# Nanobody against an Aeromonas ParB/Sulfiredoxin domain protein: mutations at the interface

Target, ParB/Sulfiredoxin domain-containing protein from Aeromonas (possibly one domain of it): MPTIEFIKPISPETMIPALAIGIKEGEVETEMVTLQLSKIDQAWRKDRFSYSGLGGMDRKESKIRGVKNWISTYSKVHAPIIYITNNDPKNLFFVDGRHTTAFLTESGYKEAKFIIPSIQLNIILNSFA

Starting nanobody (VHH): QVQLVESGGGSAQPGGSLRLSCAVSGSIKNPLALGWFRQAPGKQRELVARINTVLQKANYADSVKGRFTISRDNGWNTVYLQSNSLKPEDSAVYYCNVRVFDSRTKEFYDYWGQGTQVTVSS

Backbone model:
């Protein structure tokens, strides 16, 4: 399988929805971390409405093909952006990168880089690294 | 179906305290924030205090900092506002609010309670 470069989006305004609810700009720091795709998938698939893997209600085959074509052309992709709520790893949500994550998992990759809120570093690593 | 029911409002003397409660019923899948807003007659509804569930952080309006404390129970069933050192200008209808984010549509949704009156006499 080809090696993929994971890149960080330039604009912090596209980060965690917490920026949209009255957190002052610059208060949400993020980190890029390596997580196990199987562990992400196990937690994520329980939310059928947002799940973009096989059998998920958010799956769009055109988006899966788009990710495949992009990666085959450039060998790089924006790192998916995720967060949890209420300090509970079962409440896993995506800001972006659902179809990227689904494609990588279905293609047999074991791990990928994800952008997360820095304040959630320990709980996310304990659950998904 | 989600319902938010406020309680604990009423009358207080200046310098007194009230504890507002908001009972949250129904299933909320992805609460982004839980908070309190208030509206005095002839004024716009304004934020009082809000807990961000992602950052585990509370934000307060400048007018209540150091006097009001927002908290919640572990199960997301109840949100509280401890309102100390009350002033006549704190008189308003206080509304509980829960905001959710749907990552599929990237839309925010708000749930509101019916409001509870707080009256601080002069």
């Amino acid at each position: 399988m080809p090696t993929i470069e994971f890149i960080k989006p330039i604009s912090p305004e596209t980060m965690i929805p917490a920026l949209a609810i009255g957190i002052k700009e610059g208060e949400v720091e993020t980190e890029m971390v390596t997580l196990q795709l199987s562990k992400i998938d196990q937690a994520w698939r329980k939310d059928r409405f947002s799940y973009s893997g096989l059998g998920g209600m958010d799956r769009k085959e055109s988006k899966i093909r788009g990710v495949k074509n992009w990666i085959s052309t450039y060998s790089k992709v924006h790192a998916p952006i995720i967060y949890i709520t209420n300090n509970d790893p079962k409440n896993l949500f995506f800001v972006d990168g659902r179809h990227t994550t689904a494609f990588l998992t279905e293609s047999g990759y074991k791990e990928a880089k994800f952008i997360i809120p820095s304040i959630q570093l320990n709980i996310i690593l304990n659950s998904f690294a | 179906q989600v319902q938010l029911v406020e309680s604990g409002g009423g009358s207080a003397q200046p310098g007194g305290s009230l504890r507002l409660s908001c009972a949250v019923s129904g299933s909320i899948k992805n609460p982004l924030a839980l908070g309190w807003f208030r509206q005095a007659p002839g004024k716009q509804r304004e934020l009082v205090a809000r807990i961000n569930t992602v950052l585990q952080k509370a934000n307060y309006a400048d007018s209540v900092k150091g006097r009001f404390t927002i908290s919640r129970d572990n199960g997301w069933n109840t949100v509280y506002l401890q309102s100390n050192s009350l002033k006549p200008e704190d008189s308003a209808v206080y509304y509980c609010n829960v905001r959710v984010f749907d990552s599929r549509t990237k839309e925010f949704y708000d749930y509101w309670g019916q409001g509870t009156q707080v009256t601080v006499s002069s």

Both chains are numbered sequentially, so the nanobody numbers are not Kabat or IMGT. The site on the target is mostly greasy. It combines A18 and L19 at a helix end, the A20 to I23 loop, and strand residues Y83 and F93 to V95. Polar and charged groups sit around it: N86, N87, D58, D96 and R98.

In the starting nanobody, CDR1 residue N30 lay against target F93, and L32 against P17. In CDR2, R50, N52 and L55 covered I21 and I23, while T53 and V54 made backbone hydrogen bonds to N86 and Q120. In CDR3, F101 and F108 sat on P17, and R104 formed a salt bridge with D58.

Both the structures and the effects described here were computed, with each effect judged from the predicted binding interface; nothing was measured. Each mutant is compared with the reference, meaning the best design so far.

## 1. N52T

The N52T mutant, in CDR2, was predicted to weaken binding, so the starting design stayed the reference. N52 had rested against target I23. With threonine, the model gave no reliable placement, so there are no new contacts to read. Threonine is not an obvious misfit beside isoleucine, and the contacts don't explain the loss.

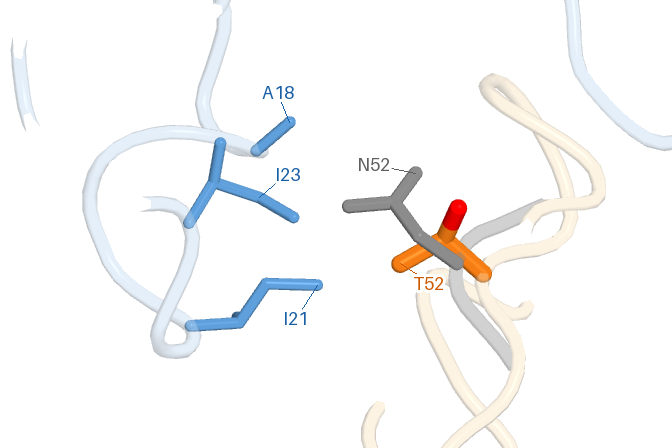
Close-up of N52T laid onto the earlier design's pose, with the old side chain gray, the new one orange, and target residues A18, I21 and I23 blue. Each close-up shows one of several predicted models, with close polar atoms joined by dashes; some don't hold up in repeat predictions, and the text doesn't count them.

## 2. F108N

F108N, in CDR3, was predicted to weaken binding, and the reference did not change. F108 had covered target P17 and I21, and the mutant's interface could not be placed with confidence. A likely reason is polarity: asparagine offers those greasy residues much less than an aromatic ring does.

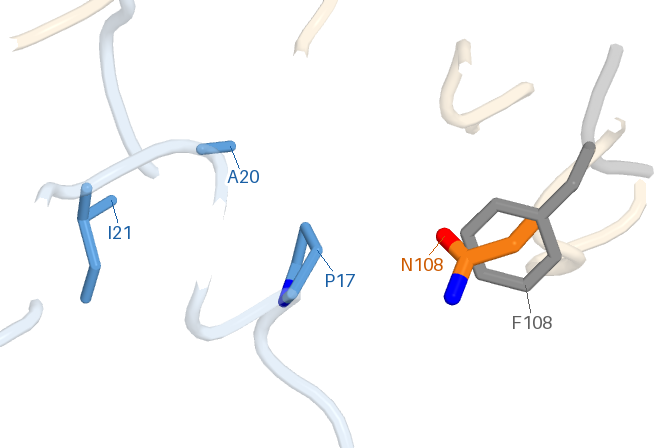
Close-up of F108N near target residues P17, A20 and I21.

## 3. Q56M

Q56M, at the CDR2 edge, was predicted to strengthen binding and became the new reference. Q56 had touched target N87 only; M56 lay against both N86 and N87. Methionine is similar in length but less polar, so it may lose less when it is buried against the target.

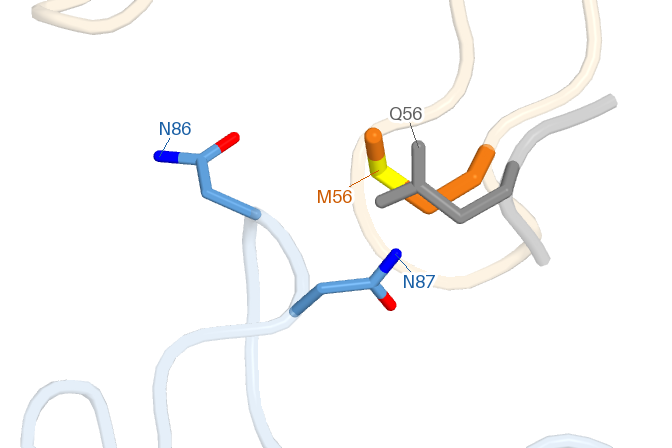
Close-up of Q56M beside target residues N86 and N87.

## 4. N52Y + F101V + R99N + S103R

This mutant combined one CDR2 mutation, N52Y, with three in CDR3: R99N, F101V and S103R. It was predicted to weaken binding greatly, so the Q56M design remained the reference. There, F101 sat on target P17 and S103 hydrogen-bonded to R98, while N52 and R99 made only light contact around I21. None of the four new side chains could be placed reliably. The set may have removed useful aromatic bulk at 101 and added positive charge near R98, but this mutant cannot show which mutation did the damage.

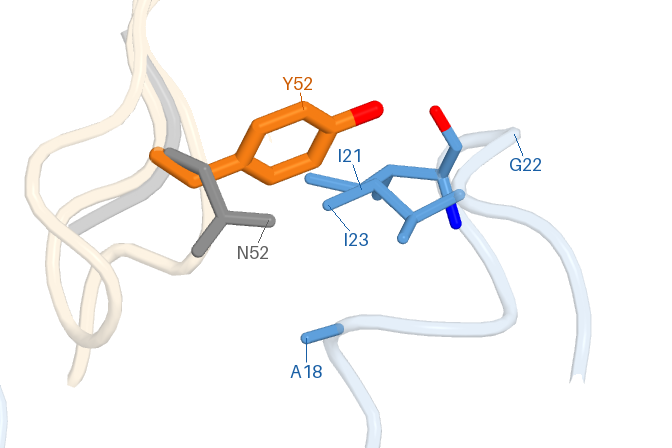
Close-up of N52Y laid onto the earlier design's pose, with target residues A18, I21, G22 and I23.

## 5. R99Y

R99Y, in CDR3, was predicted to weaken binding greatly on its own, and the reference was kept. R99 had only grazed target I21, and Y99 had no dependable position. So slight a contact doesn't account for so large an effect. The mutation did remove a positive charge, as R99N had in the previous mutant, but how that charge helps is not visible here.

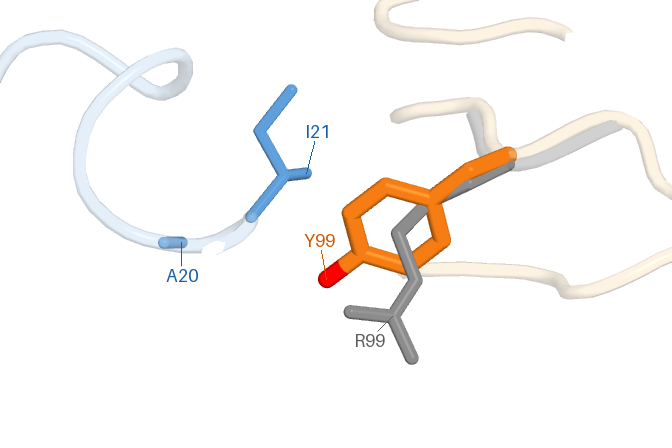
Close-up of R99Y laid onto the earlier design's pose, with target residues A20 and I21.

## 6. P31I

P31I, in CDR1, was predicted to strengthen binding and joined Q56M in the reference. The direct contacts say little about why: both P31 and I31 only brushed target T85, and the framework residue W76 even lost its hydrogen bond to N86. An indirect effect on the CDR1 loop is possible, but the contacts don't demonstrate one.

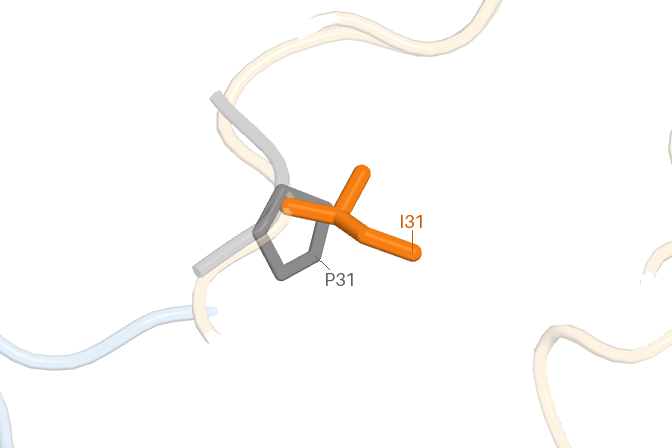
Close-up of P31I, where no target residue is close enough to be drawn.

## 7. A33G

A33G, also in CDR1, was predicted to leave binding essentially unchanged, and it was not carried forward. A33 had no steady contact with the target, and G33 made only a faint one with I21. Nearby K29 gained contact with F93. Losing a single methyl group that wasn't engaged would be expected to matter little.

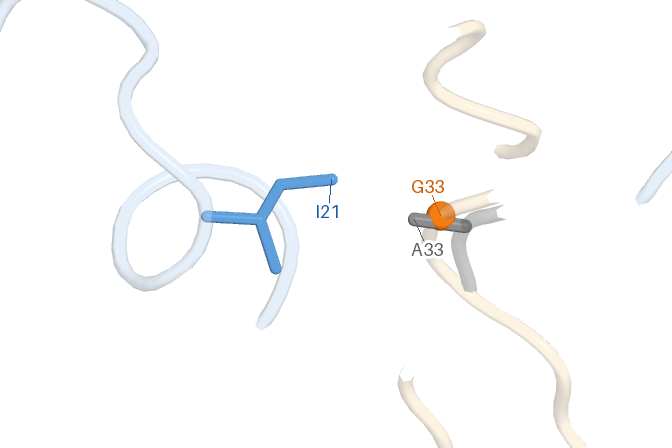
Close-up of A33G near target residue I21.

## 8. L32I + N59H + F101Y + F108L

This mutant changed CDR1 (L32I), CDR2 (N59H) and CDR3 (F101Y and F108L). Predicted binding was about the same, so the reference stood. I32 kept its contact with target I21 but lost Y83. Y101 gave up P17 for light contact with Y83, F94 and V95, L108 lost A20, and H59 just reached I23. Elsewhere, K29 met F93, N52 met I21, and S103 hydrogen-bonded to R98. These gains may have offset the losses, though the separate effects remain unknown.

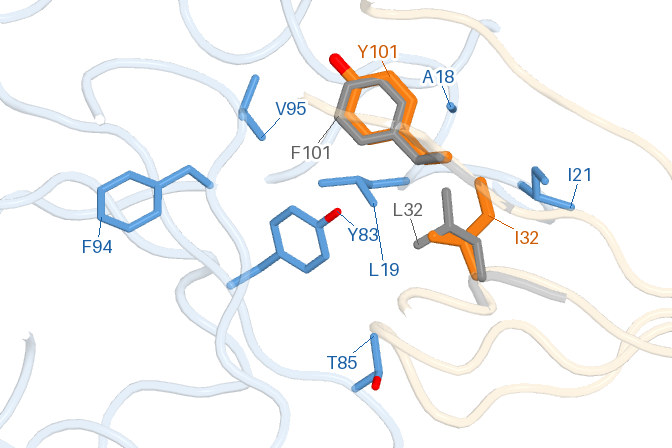
Close-up of L32I and F101Y with target residues A18, L19, I21, Y83, T85, F94 and V95.

## 9. N30Y

N30Y, in CDR1, was predicted to weaken binding greatly, and the reference stayed as it was. N30 had hydrogen-bonded to target Y83 while resting on Y83 and F93. Y30 kept only F93, and T53 lost its contact with T85. The probable problem is size: the bulkier ring did not keep the contacts that the small amide had made.

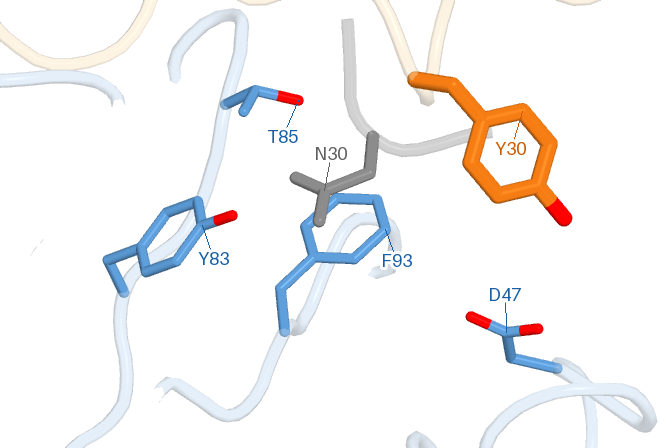
Close-up of N30Y with target residues D47, Y83, T85 and F93.

## 10. K29Q + N30G + I31T + L55I

Three CDR1 mutations (K29Q, N30G and I31T) were combined with L55I in CDR2. The mutant was predicted to weaken binding, and the reference was retained. G30 lost the hydrogen bond to target Y83 and most of the contact with F93, as expected with no side chain. I55 kept I119 but lost I23. Q29 settled on F93, and T31 still only grazed T85. The blame can't be divided among the four.

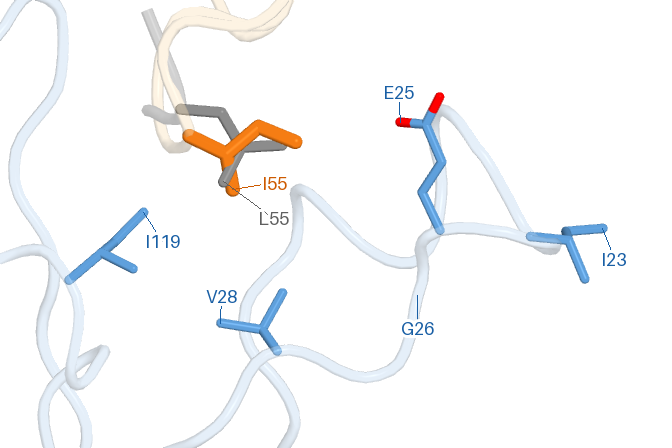
Close-up of L55I with target residues I23, E25, G26, V28 and I119.

## 11. L55K

L55K, in CDR2, was predicted to weaken binding greatly, leaving the reference in place. L55 had sat between target I23 and I119, and the lysine version had no trustworthy pose. The likely cause is charge: lysine is poorly suited to a spot lined by two isoleucines.

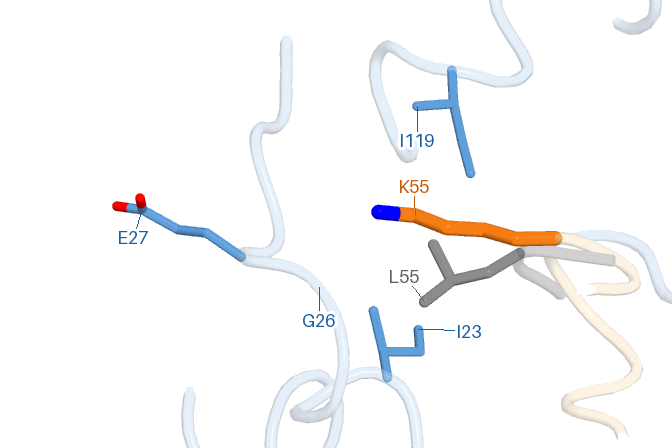
Close-up of L55K laid onto the earlier design's pose, with target residues I23, G26, E27 and I119.

## 12. S103R

S103R, in CDR3, was predicted to weaken binding greatly, and the reference was unchanged. S103 had lightly touched target S50, F94 and R98. R103 formed a salt bridge with D47 and lay on S50 and F93. Meanwhile, L32 lost Y83, R104 lost D58, and K106 lost its salt bridge with D96. The new charge pair apparently did not repay those losses.

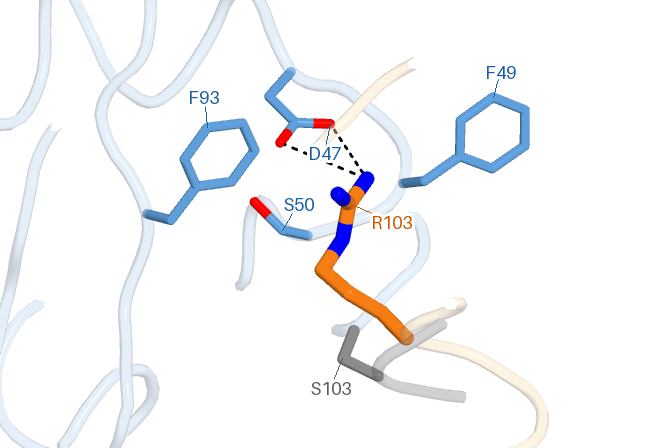
Close-up of S103R, with the old binder laid onto the new pose and target residues D47, F49, S50 and F93.

## 13. L32A

L32A, in CDR1, was predicted to weaken binding greatly, so the reference held. L32 had filled the space against target I21 and Y83, and the alanine mutant gave no clear pose. Alanine is probably too small to cover that greasy surface.

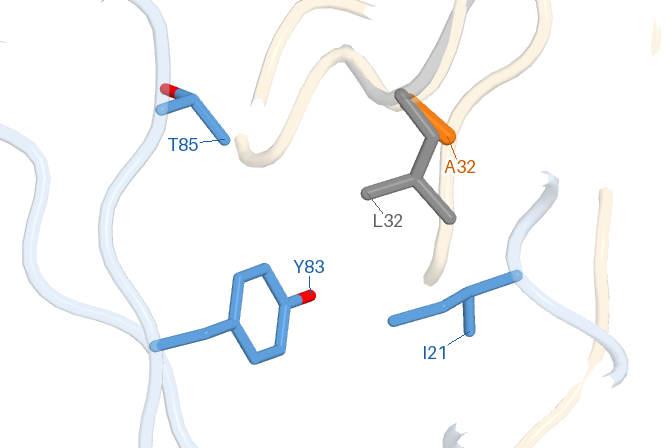
Close-up of L32A laid onto the earlier design's pose, with target residues I21, Y83 and T85.

## 14. L32I + A33G + T105D + E107K

This mutant paired two CDR1 mutations, L32I and A33G, with two in CDR3, T105D and E107K. It was predicted to strengthen binding, and all four entered the reference. I32 kept target I21 and exchanged Y83 for L19, while G33 lightly touched I21. Positions 105 and 107 had no steady target contact before or after. A33G alone had made no real difference, but the other three were not isolated, so the gain belongs to the set.

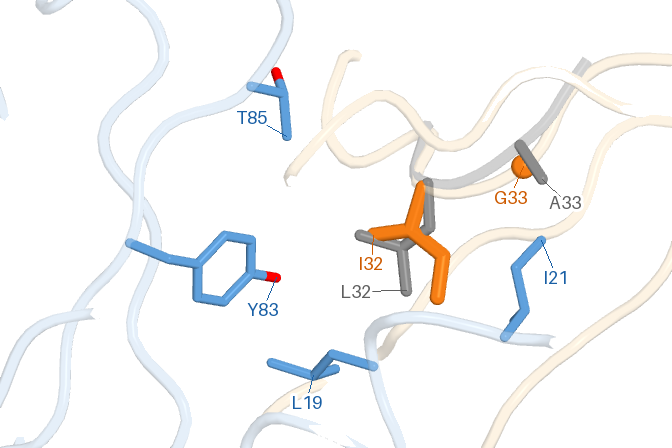
Close-up of L32I and A33G with target residues L19, I21, Y83 and T85.

## 15. F101W

F101W, in CDR3, was predicted to weaken binding, so the reference stayed put. F101 had rested on target L19; W101 moved to P17. I32 gained A18, V54 gained L19, and R104 gained a salt bridge with D58, while K106 lost its packing against D96. Tryptophan's extra bulk may have disturbed the fit, but these mixed contacts don't settle it.

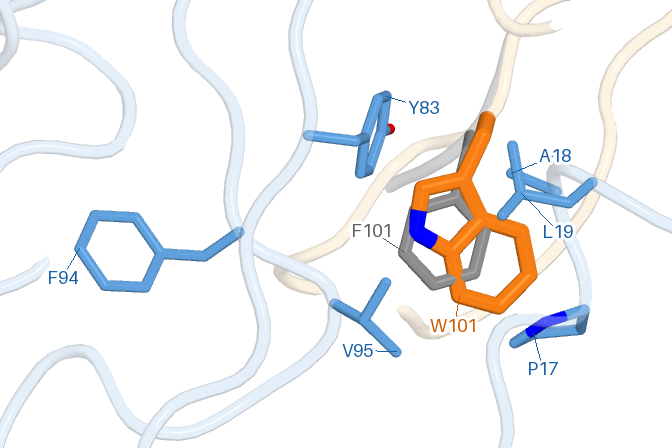
Close-up of F101W with target residues P17, A18, L19, Y83, F94 and V95.

## The best design

The best design carries P31I, L32I, A33G, Q56M, T105D and E107K. It was predicted to bind far more strongly than the start, with moderate confidence in its interface.

Final nanobody: QVQLVESGGGSAQPGGSLRLSCAVSGSIKNIIGLGWFRQAPGKQRELVARINTVLMKANYADSVKGRFTISRDNGWNTVYLQSNSLKPEDSAVYYCNVRVFDSRDKKFYDYWGQGTQVTVSS

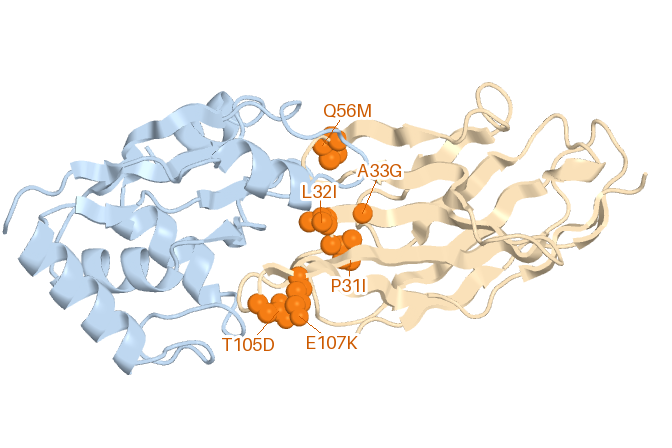
The whole final complex, with the target pale blue, the binder pale orange, and side chains that differ from the start shown as orange spheres.

## What this target wants from a binder

The predictions favor a greasy center. At 32, leucine or isoleucine served, while alanine was too little. At 55, leucine suited target I23 and I119 or A20; lysine did badly, and isoleucine appeared only in a losing group. Phenylalanine is the safest choice at 101 and 108. Tryptophan at 101 and asparagine at 108 were each predicted to hurt, whereas Y101 and L108 were tolerated together in a neutral group.

Around that center, the predictions favor specific polar and charged residues. N30 is worth keeping for its hydrogen bond to target Y83, and N52 outdid every replacement tried, for reasons that remain unclear. R99 also looks important, though its contacts don't fully show why. S103 should stay small, since arginine there was predicted to cost a great deal. R104 and K106 face the acidic D58 and D96, which makes sense by charge, but neither was mutated. Methionine at 56 is favored beside N86 and N87, and isoleucine at 31 is favored without a clear contact to explain it.

What to avoid, then, is charge against the isoleucines, extra bulk at 30, and arginine at 103. A new contact, even a salt bridge, is no guarantee of stronger predicted binding if it displaces existing ones.